# Tuning a minibinder against a bacterial four helix bundle protein

The target is a four helix bundle protein from bacteria.

Target sequence: MMDQAPGISRTLSRQLLRSGTSIGANVEEGQASQSRADFVAKYSIACKEARETHYWLRLLSASEIVPTEKLKDLLDEADQLVAILISIVKKCRANNRKGDTKLEA

Starting binder sequence: PTEAERKVDIQLEKTTKEAKKLKKLMLAFLADVDSDELFNEVAEQAIIYYRNLEIFAEYVEGLQ

In silico complex, binder last:
């Protein structure tokens, strides 16, 4: 039981919980969006928070509270999710500009 | 392994599976970003993944 060293482990656990809740809320808001610009803004926020989640998982791994070997797969997935989310936002921004140009021309 | 450790291990596996499902949907959406269906599927799976991540964090706190 780690009750005798609550600062680091509790801090990491609370940061993971906060980051996860924020990302869920931002994705739901993007789903309710009526415009592509608003969608991109909400997903840009989700991307920032996905990076924070990945960072906190790395800190959890370094703390050895959970063995790094057990965390490896989740860490790899979290890193890839950040990269893919960045790519989605970039593609949505590019499509908006192409669509705006075509529609106006 | 303790009961607390077993709960963490099980939840870590579940969370990893949900992350992989989310990755698959996000890659499909990246290939077709105009799809409302894929957008909704990504959003729904993201909620599931992050809820599992919350449970994982709670179980890790229980190791303390």
């Amino acid at each position: 039981m780690m009750d005798q060293a609550p600062g680091i482990s509790r801090t990491l656990s609370r940061q993971l919980l906060r980051s996860g809740t924020s990302i869920g809320a931002n994705v739901e808001e993007g789903q309710a969006s009526q415009s592509r610009a608003d969608f991109v803004a909400k997903y840009s926020i989700a991307c920032k928070e996905a990076r924070e989640t990945h960072y906190w998982l790395r800190l959890l791994s370094a703390s050895e509270i959970v063995p790094t070997e057990k965390l490896k797969d989740l860490l790899d997935e979290a890193d890839q999710l950040v990269a893919i989310l960045i790519s989605i936002v970039k593609k949505c921004r590019a499509n908006n500009r192409k669509g705006d140009t075509k529609l106006e021309a | 392994p303790t009961e607390a450790e077993r709960k963490v291990d099980i939840q870590l596996e579940k969370t990893t599976k949900e992350a992989k499902k989310l990755k698959k949907l996000m890659l499909a959406f990246l290939a077709d970003v105009d799809s409302d269906e894929l957008f909704n599927e990504v959003a729904e799976q993201a909620i599931i993944y992050y809820r599992n991540l919350e449970i994982f964090a709670e179980y890790v706190e229980g190791l303390q």

All structures and binding effects described here are computed predictions, not measurements.

## 1. What does Y50S do?

Y50S is predicted to improve binding. The binder's Tyr50, in helix 2, rests against target Gly20, whereas serine hydrogen-bonds to the backbone of Gly20 and Gly24. Binder Leu53, Phe56 and Ala57 also gain contacts. Glycines leave the target's backbone exposed, so a small polar side chain probably lets the helices sit closer. This mutant becomes the current lead.

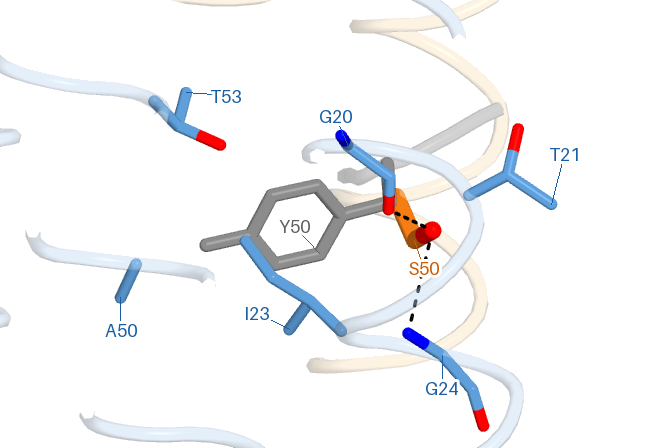
Y50S near target Gly20 and Gly24, with the old side chain gray, the new one orange and target residues blue. The close-ups each come from a single predicted structure, whose polar contacts are dashed; the text counts only contacts that most of the models share.

## 2. How do M26I, D36I and V42F fare?

With M26I, D36I and V42F, the modelled interaction gets weaker. Binder position 26 still meets target Ile84, Leu85 and Ile88, position 42 still meets Tyr43, and position 36 has no stable partner either way. Binder Lys23 and Leu30 lose some packing, perhaps because the new shapes fit less snugly.

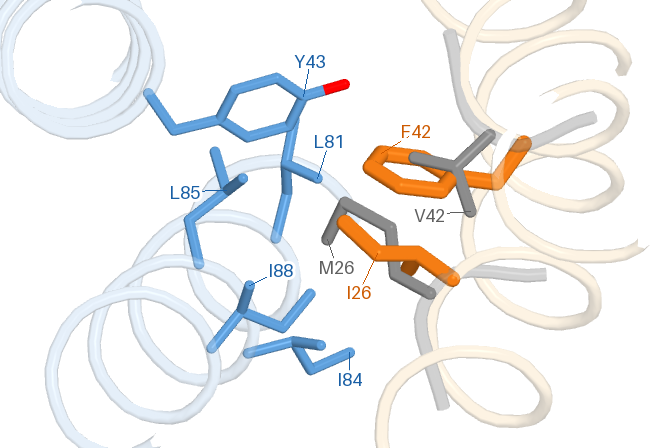
M26I and V42F with target Tyr43, Ile84, Leu85 and Ile88.

## 3. What about I47Q?

I47Q leaves predicted binding about the same. The binder's isoleucine lies against target Glu28; glutamine keeps that contact, adds a hydrogen bond to it and reaches Gly24. The new bond may only repay the cost of taking polar groups out of water. The current lead stays.

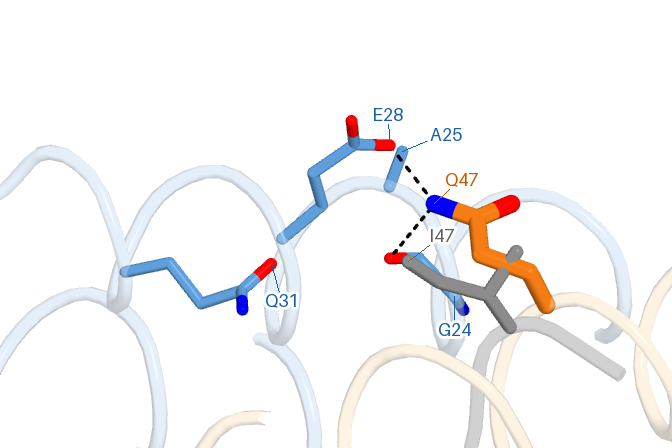
I47Q beside target Gly24 and Glu28.

## 4. What happens with A19R, F39L and Y49I?

A19R, F39L and Y49I are predicted to impair binding severely. Binder Arg19 forms salt bridges with target Asp73 and Asp76, and Ile49 retains target Leu81. Binder Leu39 keeps the target's Phe39 and gains Ile88, but loses Gly30, Gln31 and Tyr43. The binder shifts, shedding helix 1 contacts with target Lys70, Leu71 and Leu74. The new salt bridges apparently cannot offset this disruption.

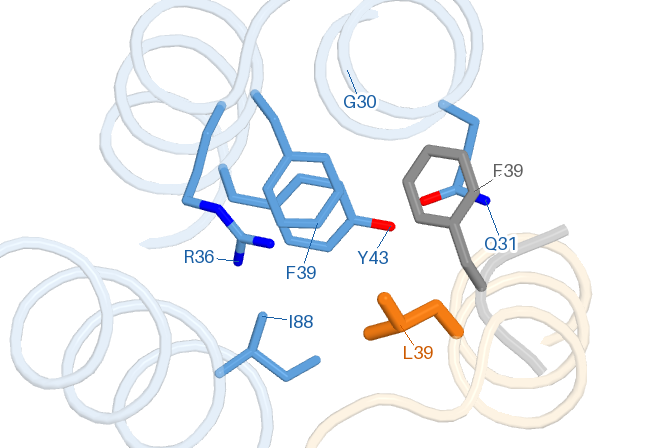
F39L among target Gln31, Phe39, Tyr43 and Ile88.

## 5. What does K17V change?

The modelled interaction is essentially unchanged by K17V. Neither lysine nor valine at this helix 1 position holds a contact with the target, which likely explains the indifference. The binder keeps Lys17.

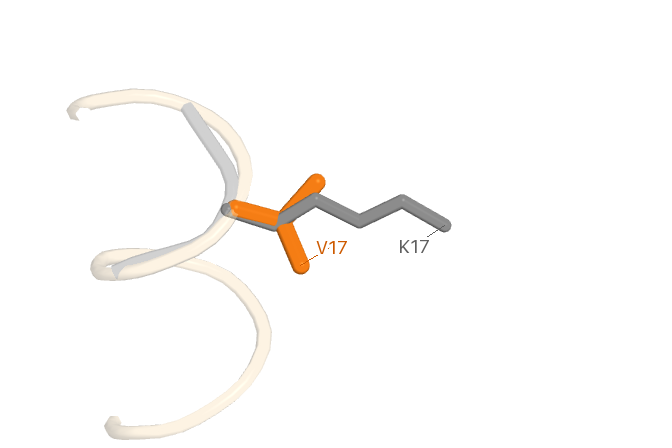
K17V, with no target residue close enough to draw.

## 6. How does K20R fare?

K20R makes little difference to predicted binding. Binder Lys20 leans on target Glu77, and arginine adds salt bridges to Asp73 and Glu77. The charges match, but salt bridges exposed to water often bring little net gain, which may apply here. The current lead is retained.

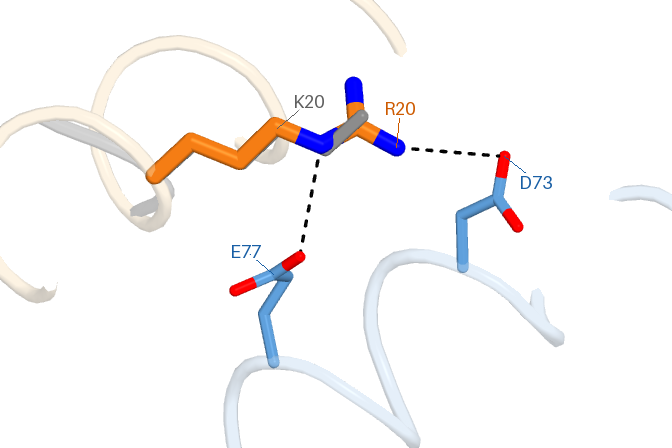
K20R with target Asp73 and Glu77.

## 7. What do L12D, L27Q and A43E do?

The modelled interaction gets much weaker with L12D, L27Q and A43E. Binder Leu12 nestles against target Lys70, Leu71 and Leu74, while aspartate offers only a salt bridge to Lys70. Binder Gln27 lets go of target Ile84. Binder Glu43 hydrogen-bonds to target Gln31 but sits near the similarly charged Glu28. The binder moves, and both lost hydrophobic packing and repulsion are plausible causes.

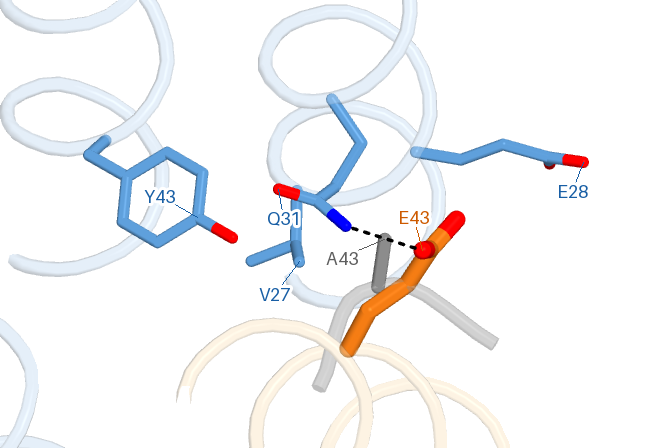
A43E near target Val27, Glu28 and Gln31.

## 8. What comes of I10E, K20R and E54A?

Together, I10E, K20R and E54A are predicted to improve binding. Binder position 10 has no lasting target contact, and Arg20 again bridges to target Asp73 and Glu77. Binder Glu54 lay against target Leu17 and hydrogen-bonded to Thr21; alanine only grazes them. Since K20R alone changed little, removing a charge beside Leu17 may help, but that substitution is not isolated. All three enter the current lead.

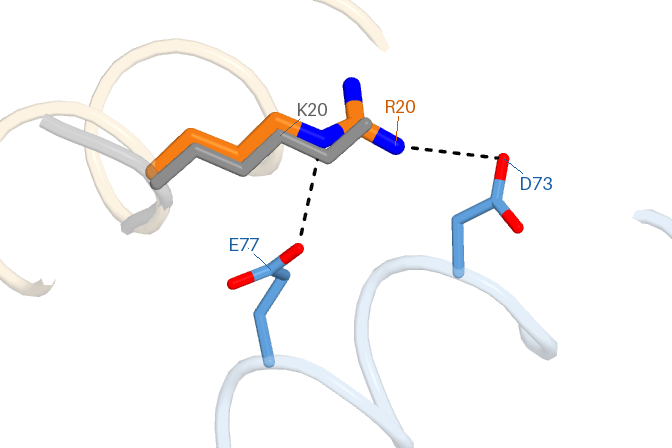
K20R facing target Asp73 and Glu77.

## 9. What is the effect of Q64S?

Predicted binding holds steady with Q64S. The binder's terminal glutamine brushes target Ser9 and Arg10, and serine brushes just Ser9, so little seems to be at stake. The current lead keeps Gln64.

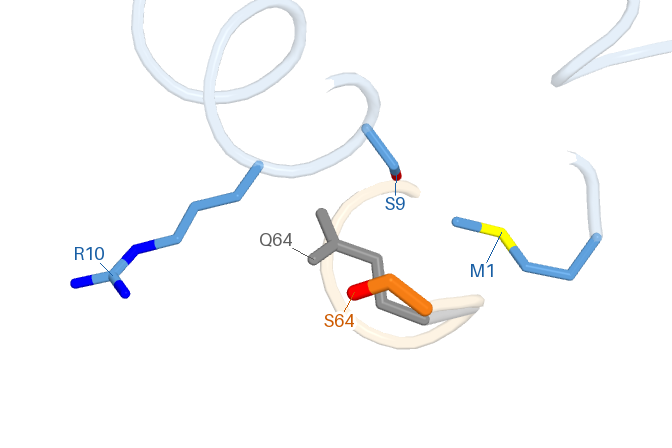
Q64S near target Ser9 and Arg10.

## 10. How does A57D fare?

A57D is predicted to impair binding. Binder Ala57 sits against target Leu16 and Leu17. Aspartate gains a hydrogen bond to Ser13 but loses Leu17, while binder Phe56 leaves Leu16 and binder Glu61 loses its salt bridge to target Arg14. A carboxylate probably suits this leucine patch poorly.

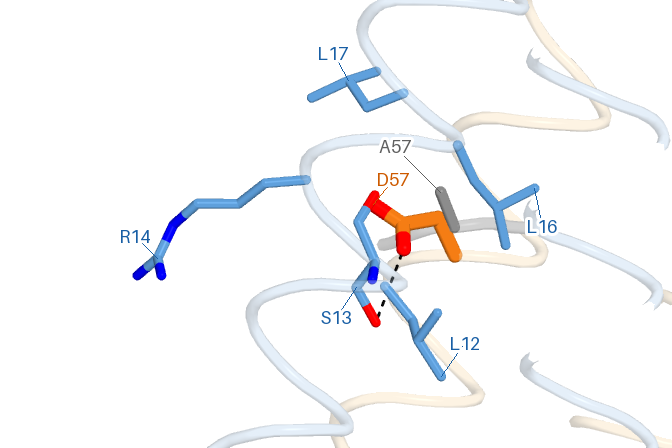
A57D with target Ser13, Leu16 and Leu17.

## 11. What about D32L, D34Y and E61Q?

D32L, D34Y and E61Q weaken the modelled interaction. Neither new loop residue engages the target. Binder Gln61 still touches target Arg10 but lacks glutamate's salt bridge to Arg14 and the backbone hydrogen bond to Ser13. Removing these acidic side chains may reduce attraction to the target's arginines, though the blame cannot be divided.

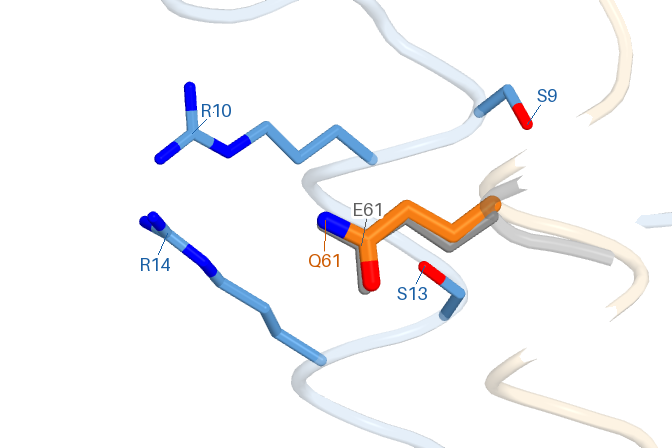
E61Q beside target Arg10, Ser13 and Arg14.

## 12. What happens with L12Y, A19L and A46Y?

Predicted binding falls sharply with L12Y, A19L and A46Y. Binder Tyr12 keeps leucine's partners and adds hydrogen bonds to the target backbone. Leu19 extends beyond target Glu77 to Ala78 and Leu81, and Tyr46 trades target Val27 for Ile23, Leu81 and Leu85. However, binder Thr15 and Tyr49 lose packing, and Ser50 loses its bond to target Gly24. The extra bulk may wedge the helices apart.

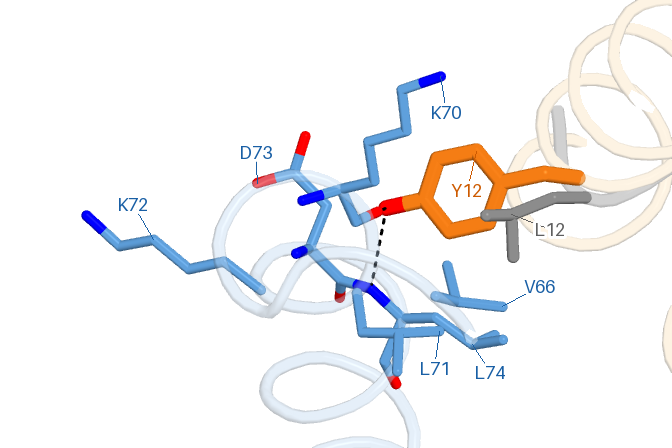
L12Y among target Lys70, Leu71 and Leu74.

## 13. What do L27Y, A46S and E61S change?

L27Y, A46S and E61S leave the modelled interaction about as strong, and none is kept. Binder positions 27 and 46 retain target Ile84 and Val27, respectively. Ser61 loses the links to target Ser13 and Arg14, suggesting that the salt bridge there is dispensable, at least in this combination.

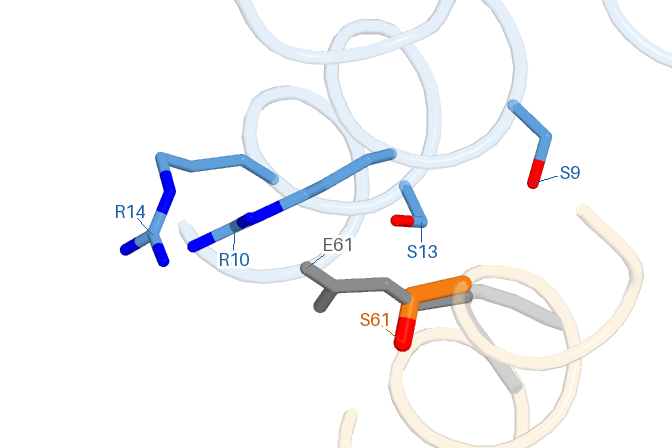
E61S near target Arg10, Ser13 and Arg14.

## 14. How do V42Y, F56Y and E61V fare?

V42Y, F56Y and E61V are predicted to impair binding greatly. Binder Tyr42 presses on target Tyr43, which valine only skimmed. Tyr56 swaps target Leu57 for Leu60, and Val61 touches target Ser13 but loses Arg10 and Arg14. Crowding at 42 or a hydroxyl among leucines at 56 could be costly, but the contacts alone do not explain so large a drop.

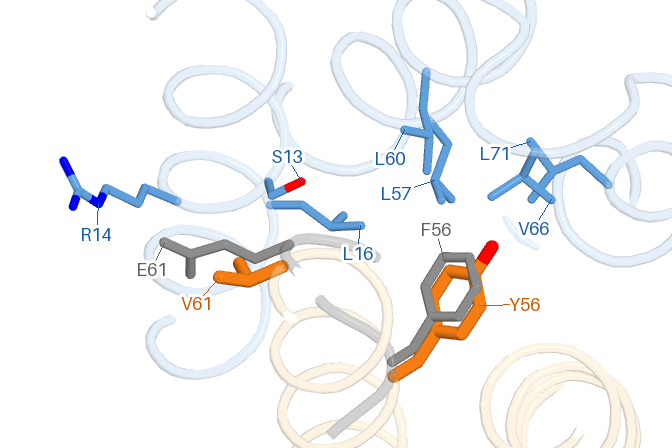
F56Y and E61V with target Ser13, Arg14, Leu16, Leu60 and Leu71.

## 15. What comes of F29A, I47Q and Q64S?

The modelled interaction gets stronger with F29A, I47Q and Q64S. Binder Ala29 gives up phenylalanine's contacts with target Phe39 and Ile88, while the binder's own Phe39 now reaches Ile88 and its Asp34 pairs with target Arg36. Gln47 hydrogen-bonds to target Glu28, and Ser64 remains peripheral. I47Q and Q64S each changed little alone, so repacking around Ala29 is a plausible but unproven explanation. All three join the current lead.

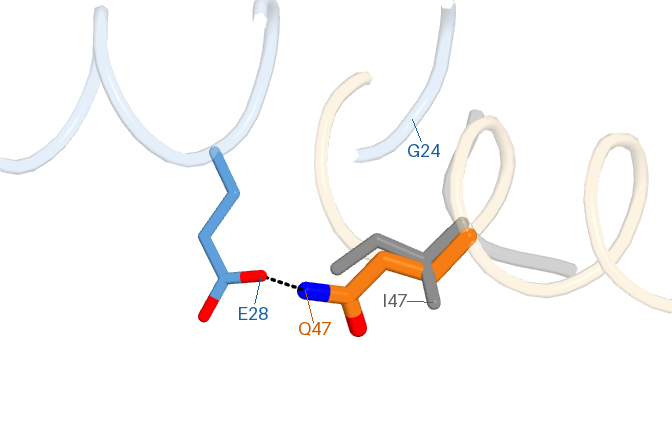
I47Q with target Gly24 and Glu28.

## 16. What do R20Y, L27Y and N40E do?

R20Y, L27Y and N40E have little effect on predicted binding. Binder Tyr20 stays against target Glu77 without arginine's salt bridges, Tyr27 keeps target Ile84, and Glu40 loses asparagine's hydrogen bond to target Gln31. Those polar links may contribute little, or other packing may compensate. The current lead stands.

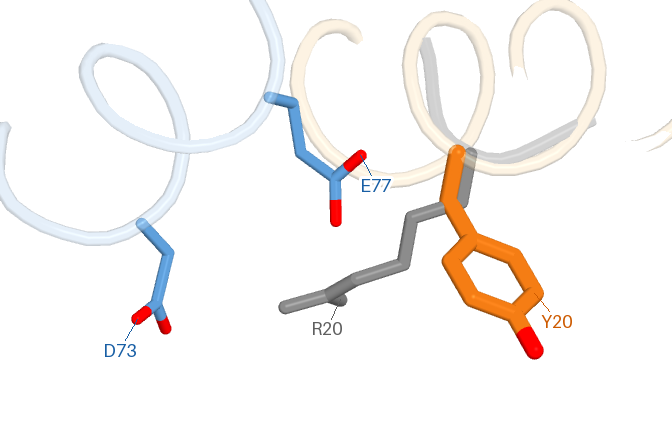
R20Y beside target Asp73 and Glu77.

## What does this target want from a binder?

The best design is mutant 15, which carries I10E, K20R, F29A, I47Q, Y50S, E54A and Q64S. It is predicted to bind far better than the starting binder, with a confidently modelled interface.

Final sequence: PTEAERKVDEQLEKTTKEARKLKKLMLAALADVDSDELFNEVAEQAQIYSRNLAIFAEYVEGLS

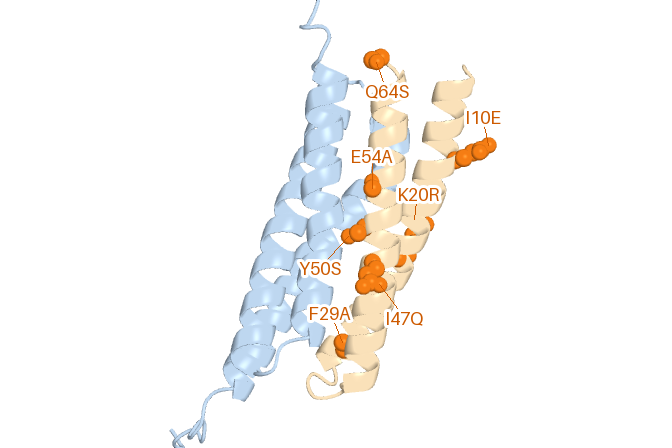
The final complex, with the target pale blue, the binder pale orange and side chains that differ from the start as orange spheres.

The predictions favor hydrophobic packing along both binder helices. In helix 1, Leu12 meets target Leu71 and Leu74, while Leu22, Met26, Leu27 and Leu30 cover the stretch from target Leu81 to Ile88. In helix 2, Phe39 meets target Phe39 and Tyr43, Tyr49 meets Leu81, and Phe56 and Val60 rest on target leucines.

Where the helices approach closely, small side chains are favored. The clearest cases are binder Ser50 against target Gly20 and Gly24, and Ala57 against Leu16 and Leu17. Alanines at binder positions 19, 29, 43, 46 and 54 also appear suitable, though that evidence comes from combined substitutions. Binder Asp9, Arg20, Lys23, Asp34 and Glu61 meet opposite charges, but extra salt bridges alone bring no clear predicted gain.

The predictions argue against aspartate at binder position 57 and, less directly, against acidic residues at 12 and 43 or added bulk at 19, 42 and 46. A substitution's new contacts need to be weighed against those it disturbs elsewhere.